# Fitting an antibody to a charged helix and its neighbouring loops

How can one binder satisfy a cluster of charges and cover the rings beside it? This site on a bacterial nucleotidyl transferase of the AbiEii/AbiGii toxin family presents helical arginines and acidic residues next to tyrosines and prolines. The structures here are computed, and each outcome comes from scoring the modelled interface rather than from measurement.

Target sequence: MTMLDGQSGVHASLARLGRRLLYEYADPIALVVCGGSALNVVGIAQRTTRDVDVLALAEETRGGVVLRTGSALPEAVVNAVARVGTDLGLRPDWLNMGPKDLVVIYGIPPGMLERLVRHQYGPSLTVFFIGRFDQVHFKVLAAADPHAQPHHMEDLNLRIKPSADELRAAVTWLLDRKTSPQFRARLKHVVNELGYEQAAADIP

Starting antibody Fv: VH: DVHLQESGPGLVKPSQSLSLTCYVTGYSFKSDDPLTWIRQFPGNKLEWMGYILLDGFTKYNPSLKNRISITRDTSKNQFFLKLNSVTAEDTASYYCAASYYEDDELKEYWGQGTTLTVSS VL: QIVLTQSPAIMSASPGEKVTLTCSASSTIHSEAMYWYQQKPGSSPKLWIYSASNLASGVPARFSGSGSGTSYSLTISSLEAEDGASYFCHQVYRIPLTFGGGTKLEIK

Backbone model:
Amino acid sequence: MTMLDGQSGVHASLARLGRRLLYEYADPIALVVCGGSALNVVGIAQRTTRDVDVLALAEETRGGVVLRTGSALPEAVVNAVARVGTDLGLRPDWLNMGPKDLVVIYGIPPGMLERLVRHQYGPSLTVFFIGRFDQVHFKVLAAADPHAQPHHMEDLNLRIKPSADELRAAVTWLLDRKTSPQFRARLKHVVNELGYEQAAADIP
Amino acid sequence: DVHLQESGPGLVKPSQSLSLTCYVTGYSFKSDDPLTWIRQFPGNKLEWMGYILLDGFTKYNPSLKNRISITRDTSKNQFFLKLNSVTAEDTASYYCAASYYEDDELKEYWGQGTTLTVSS
Amino acid sequence: QIVLTQSPAIMSASPGEKVTLTCSASSTIHSEAMYWYQQKPGSSPKLWIYSASNLASGVPARFSGSGSGTSYSLTISSLEAEDGASYFCHQVYRIPLTFGGGTKLEIK
Repeated sequence: MTMLDGQSGVHASLARLGRRLLYEYADPIALVVCGGSALNVVGIAQRTTRDVDVLALAEETRGGVVLRTGSALPEAVVNAVARVGTDLGLRPDWLNMGPKDLVVIYGIPPGMLERLVRHQYGPSLTVFFIGRFDQVHFKVLAAADPHAQPHHMEDLNLRIKPSADELRAAVTWLLDRKTSPQFRARLKHVVNELGYEQAAADIP
Repeated sequence: DVHLQESGPGLVKPSQSLSLTCYVTGYSFKSDDPLTWIRQFPGNKLEWMGYILLDGFTKYNPSLKNRISITRDTSKNQFFLKLNSVTAEDTASYYCAASYYEDDELKEYWGQGTTLTVSS
Repeated sequence: QIVLTQSPAIMSASPGEKVTLTCSASSTIHSEAMYWYQQKPGSSPKLWIYSASNLASGVPARFSGSGSGTSYSLTISSLEAEDGASYFCHQVYRIPLTFGGGTKLEIK
């Protein structure tokens, strides 16, 4: 199975998808992308990743970017993704909406839509990558999950290395949304593992 | 070297069907590489007719939708144009073309063209 | 359908002159979907410029393309005798894909 490798691998795969969508003359689509592929594109990580994680569909308006929360990928897009995957030796769902429930459950960090990094892949595909500041929010949430996979903590600790200010913003955002004692304990653990012992102690 | 060559009858009577073959050498197609038919009328006006992708997906000019069919044979590196119910207005030079990206550079190759005359 | 207008239909210029050919679209096109073709008498069209500004392989550096929205141009910085040809703009933004009527560039 071929892996999406670094910034150039993600751009190349998305460029192929943009061309396929163009030749199918599907309606233009805009996507908000997070996870390892977004970290690669914004230059924070050089981590190999298996897929492109779509958080939500989007629309560009005169007032800015608007999320299409709860919308699924159109069937034409799913089919084009699978065709490109076959050509490139990727999984049929290498671009997928695995994290879509995050926005439904937790919303988005304040100001995230103004911080997106826009990339155009031909006339049919626009991709907005979530930048470092907002990625910290989602990565801390993922690392504090009861069934967290090890790579979430690895990304935080070895690649992102959040500043105190970035971590405080993420903790504040999450505590406003999740108040259970079990979540707070896991969040304290994540913050402490990042080396911010006093900040971990300050979580109620 | 990529090379395309059109082959067809040259003369067709009104109401009959036109069938053209495009022979392609020097290139192995990928699923997102369009194989296109274009015609050029007397007076040099160019008209895009339609294309086929390797997996059989087609797009046609709506003005030809009920008359046109584009197909391919991947084992022979050939693709075909069929145009039904021709009239004198279909008299043109017919070109096939192949397009693909190589190292983010677009490459496009056209055949030499073949002239079709529709006449009683 | 998107109509591409190229005026004038015939243009004459001398070697060494700067020449600009224009293509006007009836509605806004994403610039990556604007192409240009060169065609000499007796030959098929050749892709000359793609995505508004990218030169096709083998096209001399004296050629350039620019534009956005509804207004596009092809420029020859210093005309050479071999540049005499018809030039067509072509949009691949919306079905039906359309060509301009062409400008025939004649060398004085």

Residues are numbered sequentially along each chain. Each mutant is compared with the template, meaning the best design so far.

## The heavy-chain loops along the helix

Q: Heavy-chain Asp32 forms a salt bridge with target Arg16 and lies near the like charge of target Asp87. Heavy-chain Tyr51 rests against target Tyr23 and hydrogen-bonds to its backbone. What follows from swapping Asp32 to Leu and Tyr51 to Ile together?

A: Predicted affinity decreases sharply, and the template stays. The mutant has no reliably modelled binding position. Lost polar contacts may matter, but the swaps' effects cannot be separated.

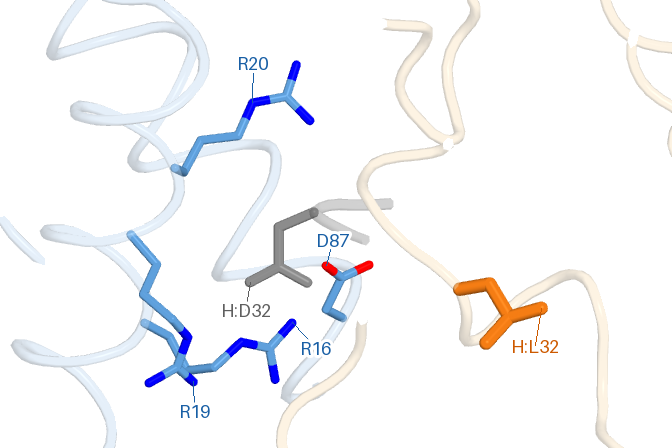
Heavy-chain Asp32 (gray) to Leu (orange), overlaid on the template's pose, with target Arg16, Arg19, Arg20 and Asp87 in blue. Each close-up shows one of several predicted models, with close polar atoms joined by dashes; the description keeps to bonds found in a majority of the models.

Q: What about heavy-chain Asp32 to Lys alone, reversing the charge beside target Arg16 and Asp87?

A: This mutant is far inferior by the score and is dropped. Its placement is uncertain, though repulsion from the target's arginines plausibly outweighs any attraction to Asp87.

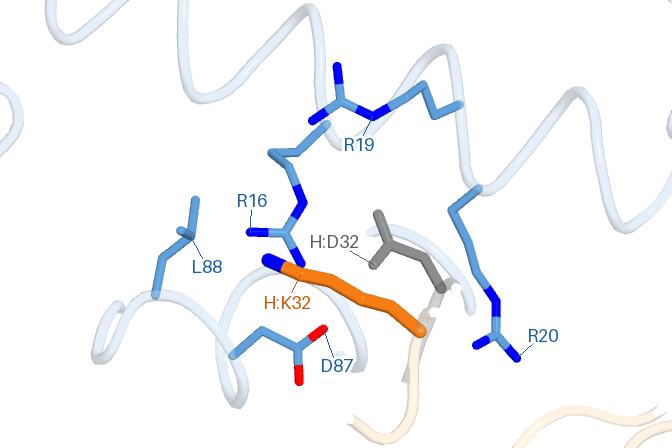
Heavy-chain Asp32 to Lys, overlaid on the template's pose near target Arg16, Arg19, Arg20 and Asp87.

Q: Heavy-chain Tyr101, in CDR-H3, lies against target Arg19. How does Tyr101 to Gln fare?

A: Predicted affinity is essentially unchanged, so Tyr stays. Gln also reaches Arg19, suggesting that this contact needs no aromatic ring.

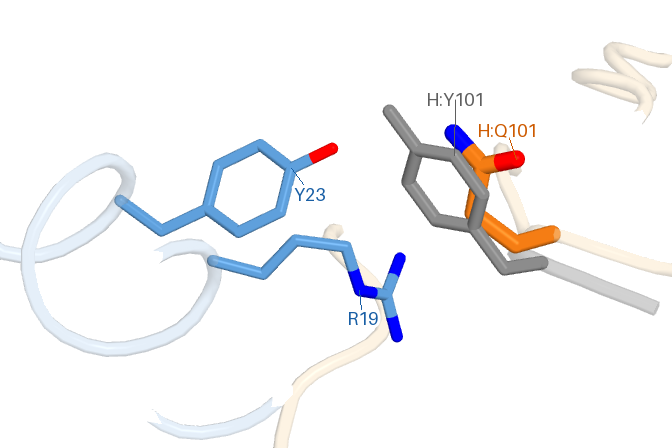
Heavy-chain Tyr101 to Gln, with target Arg19 and Tyr23.

Q: And heavy-chain Tyr101 to Trp, enlarging the ring beside target Arg19?

A: The predicted effect is neutral, and the template stands. Trp keeps the same contact, its extra surface apparently adding little.

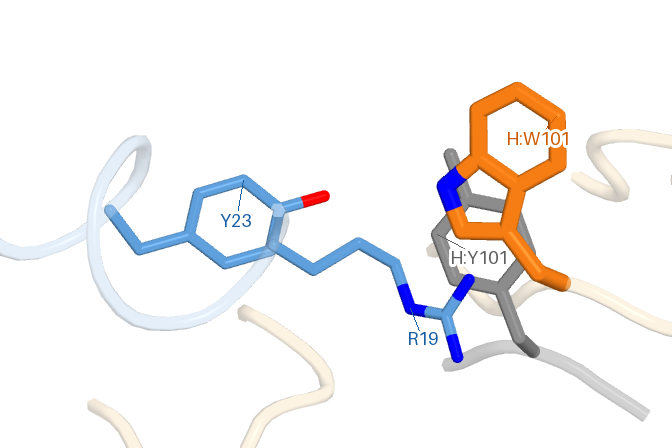
Heavy-chain Tyr101 to Trp, with target Arg19 and Tyr23.

Q: Heavy-chain Pro34, in CDR-H1, sits against target Tyr23. What does Pro34 to Phe do?

A: The predicted effect is strongly negative, so Pro remains. No dependable complex emerges; perhaps the bulky, rigid phenyl ring cannot fit beside Tyr23.

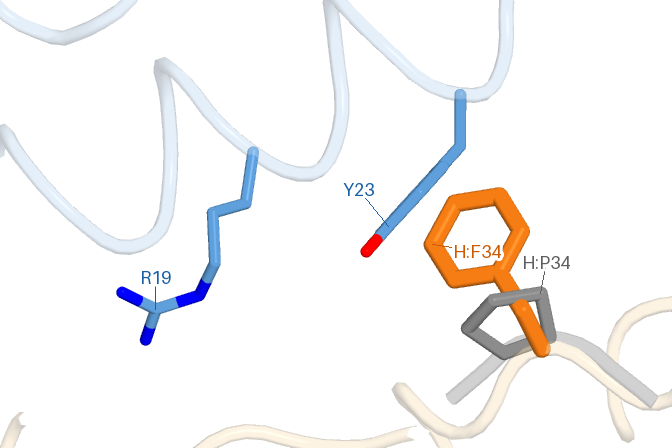
Heavy-chain Pro34 to Phe, overlaid on the template's pose beside target Arg19 and Tyr23.

## Around target Tyr25

Q: Light-chain Tyr93, in CDR-L3, only grazes target Tyr25 and Pro123. What happens with Tyr93 to Trp?

A: Predicted affinity increases, and this mutant becomes the template. Trp lies against target Pro28 and Pro123, while light-chain Glu32 gains contact with Pro123. Proline rings pair well with aromatic faces, and the broader indole probably spans the two better.

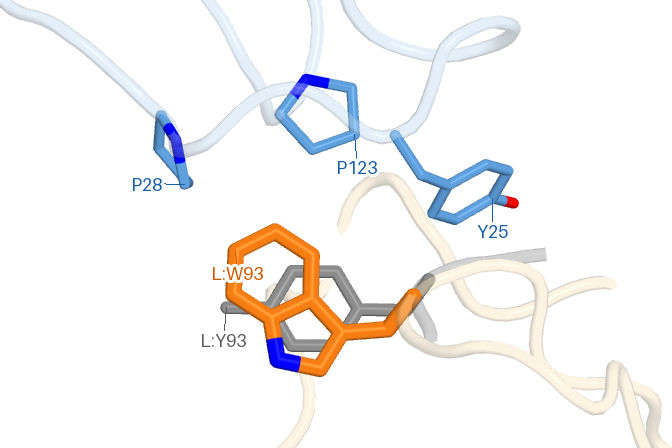
Light-chain Tyr93 to Trp, among target Tyr25, Pro28 and Pro123.

Q: Heavy-chain Lys59, in CDR-H2, leans on target Tyr25. What comes of Lys59 to Arg?

A: The mutant is about level by the score, so Lys is kept. Arg hydrogen-bonds to the backbone of target Glu24 instead of touching Tyr25, seemingly an even trade.

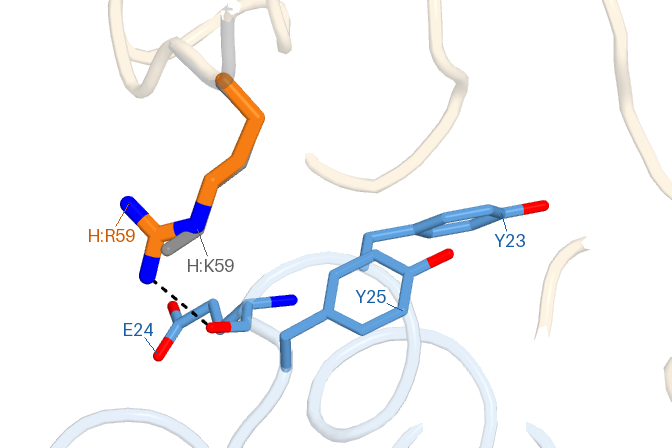
Heavy-chain Lys59 to Arg, beside target Tyr23, Glu24 and Tyr25.

## Facing target Arg16 and Arg19

Q: In this template, heavy-chain Asp32 touches target Arg16 and forms a salt bridge with it, still near target Asp87. How does Asp32 to Tyr compare?

A: Predicted affinity hardly moves, and Asp stays. Tyr makes no persistent target contact, so the salt bridge appears dispensable here. Relief from Asp87's repulsion may offset its loss, without introducing the positive charge that Lys brings.

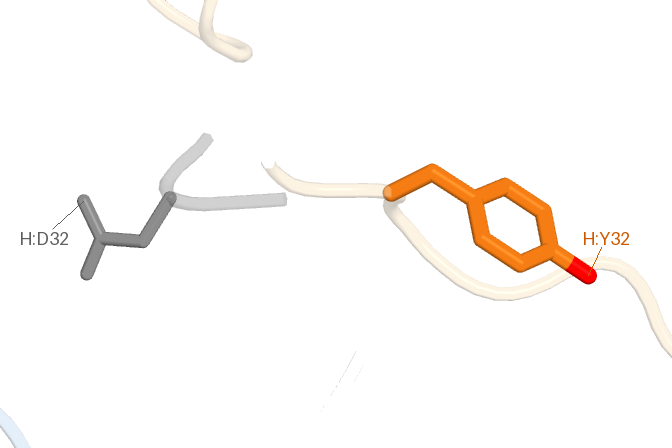
Heavy-chain Asp32 to Tyr, with the template overlaid on the mutant's pose and no target residue near enough to draw.

Q: Heavy-chain Tyr101 still meets target Arg19. What does Tyr101 to Trp do with light-chain Trp93 present?

A: Again the predicted effect is neutral, and Tyr is retained. Trp101 keeps the Arg19 contact and adds a hydrogen bond to target Tyr23. The contacts do not explain why this brings no gain.

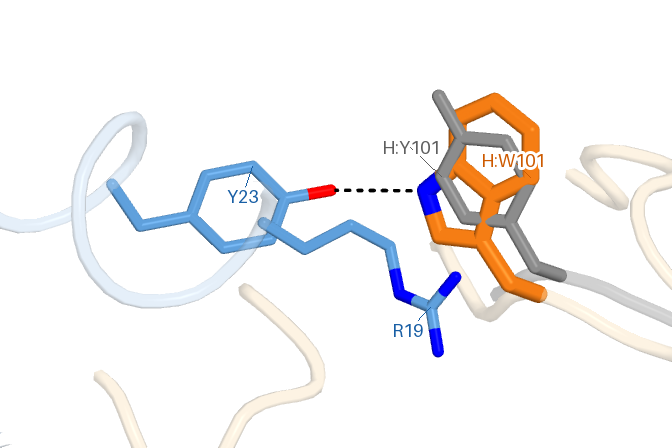
Heavy-chain Tyr101 to Trp in this template, near target Arg19 and Tyr23.

Q: What if that neighbour of target Arg19 shrinks, with heavy-chain Tyr101 to Ser?

A: Predicted affinity decreases, and the swap is discarded. Ser scarcely reaches Arg19, and light-chain Glu32 loses its contact with target Pro123. Since Gln and Trp are tolerated, reach seems more important than aromaticity.

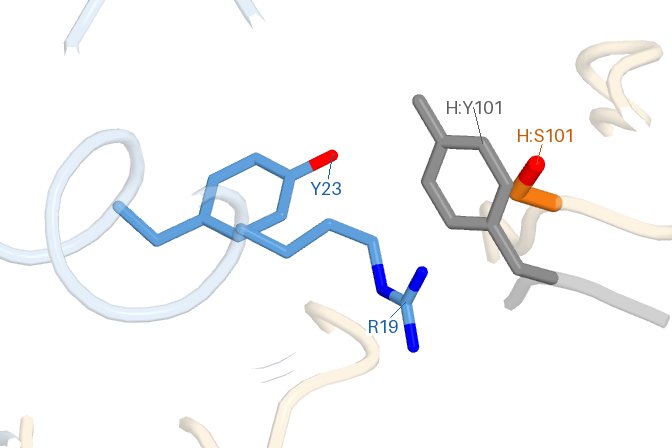
Heavy-chain Tyr101 to Ser, with target Arg19 and Tyr23.

## The target's Pro123 loop and arginine pair

Q: Light-chain His30, in CDR-L1, rests on target Pro123. How does His30 to Leu turn out?

A: The mutant is far inferior by the score, so His remains. The complex cannot be modelled with confidence. A branched aliphatic group may be a poor substitute for the flat, polar ring.

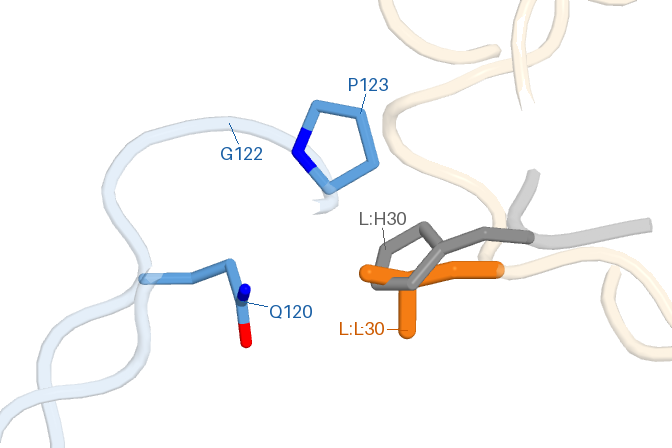
Light-chain His30 to Leu, near target Gln120, Gly122 and Pro123.

Q: Heavy-chain Asp55 forms salt bridges with target Arg20 and Arg83. Light-chain Glu32 touches target Gly122 and Pro123 and hydrogen-bonds to the Gly122 backbone. What results from Asp55 to Gln together with Glu32 to Phe?

A: Predicted affinity decreases greatly, and neither swap is kept. No trustworthy binding arrangement appears. Lost salt bridges, crowding by Phe, or both could be responsible.

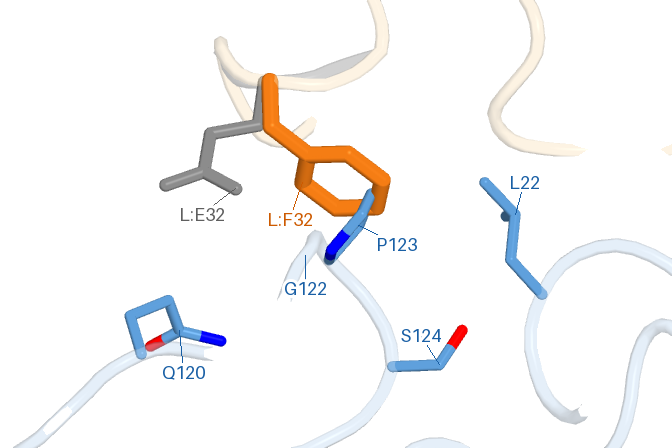
Light-chain Glu32 to Phe, overlaid on the template's pose near target Leu22, Gln120, Gly122 and Pro123.

Q: What about light-chain Glu32 to Leu alone, at that same contact with target Gly122 and Pro123?

A: The predicted effect is strongly positive, making this the new template. Leu covers both residues without the hydrogen bond. It likely suits this largely nonpolar patch because it avoids the cost of stripping water from a charge. The Phe mutant, with its second swap, leaves open whether larger nonpolar groups fit.

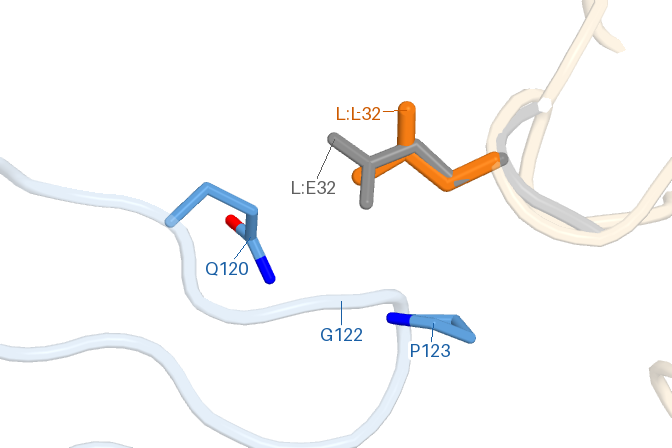
Light-chain Glu32 to Leu, with target Gln120, Gly122 and Pro123.

## Around target Tyr23

Q: Heavy-chain Leu53, in CDR-H2, contacts target Arg20 and Tyr23. What does Leu53 to Ile change?

A: The mutant is inferior by the score, and Leu stays. Ile retains Tyr23 but loses Arg20, probably because branching nearer the backbone alters its reach.

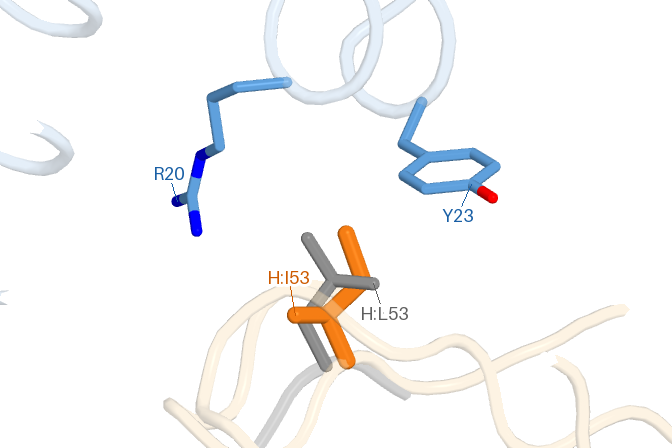
Heavy-chain Leu53 to Ile, beside target Arg20 and Tyr23.

Q: Heavy-chain Pro34 touches target Tyr23, while heavy-chain Leu54 has no lasting target contact. How do Pro34 to Leu and Leu54 to Gly fare together?

A: Predicted affinity increases, and both swaps enter the template. Leu34 meets Tyr23 and Gly54 makes no steady contact, so the contacts leave the gain unexplained. Leu may adapt where Phe cannot, or Gly may relax its loop, but neither can be credited alone.

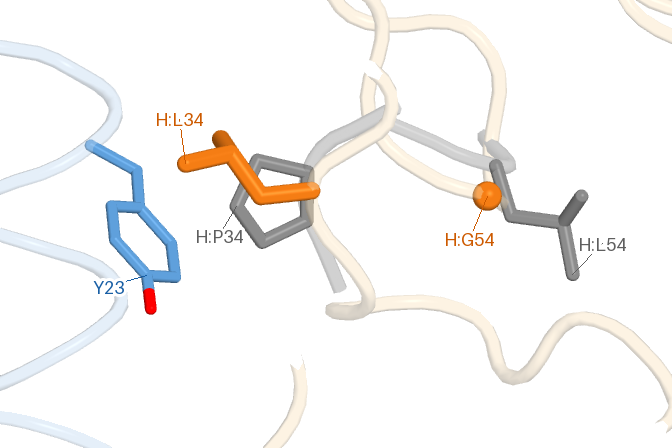
Heavy-chain Pro34 to Leu and Leu54 to Gly, with target Tyr23.

## The whole interface

The best design is this last mutant, far superior to the start by the score and with a confidently predicted interface. It combines light-chain Tyr93 to Trp and Glu32 to Leu with heavy-chain Pro34 to Leu and Leu54 to Gly.

Final antibody Fv: VH: DVHLQESGPGLVKPSQSLSLTCYVTGYSFKSDDLLTWIRQFPGNKLEWMGYILGDGFTKYNPSLKNRISITRDTSKNQFFLKLNSVTAEDTASYYCAASYYEDDELKEYWGQGTTLTVSS VL: QIVLTQSPAIMSASPGEKVTLTCSASSTIHSLAMYWYQQKPGSSPKLWIYSASNLASGVPARFSGSGSGTSYSLTISSLEAEDGASYFCHQVWRIPLTFGGGTKLEIK

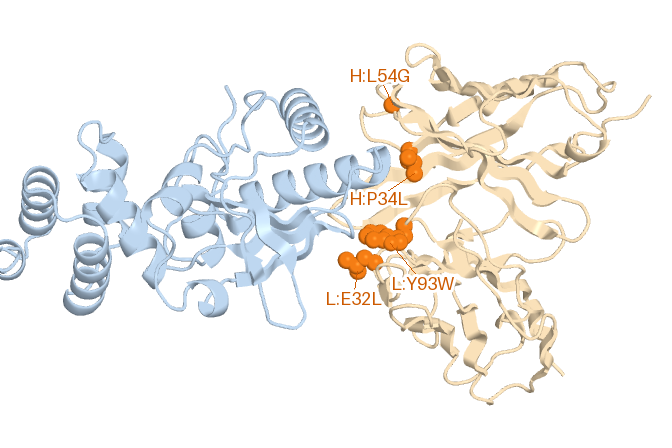
The final complex, with the target pale blue, the binder pale orange and side chains that differ from the start as orange spheres.

At the target's loops, the predictions favor rings and nonpolar surface. Light-chain Trp93 spans target Pro28 and Pro123, light-chain Leu32 covers target Gly122 and Pro123, and light-chain His30 also meets Pro123. Target Tyr25 is held by light-chain Ile95, Leu97 and the Val92 backbone, together with heavy-chain Lys59.

At the helices, the favored design pairs heavy-chain Asp55 with target Arg20 and heavy-chain Ser31 with target Asp87, while heavy-chain Leu34, Tyr51 and Leu53 surround target Tyr23. Leu34 is supported only in company with heavy-chain Gly54. Heavy-chain position 101 appears to need a side chain long enough to reach target Arg19, and heavy-chain position 32 accepts Asp or Tyr.

The predictions disfavor heavy-chain Lys32, Phe34, Ile53 and Ser101, as well as light-chain Leu30. Keeping heavy-chain Tyr51 and Asp55 is prudent, although the evidence against replacing them comes only from paired swaps.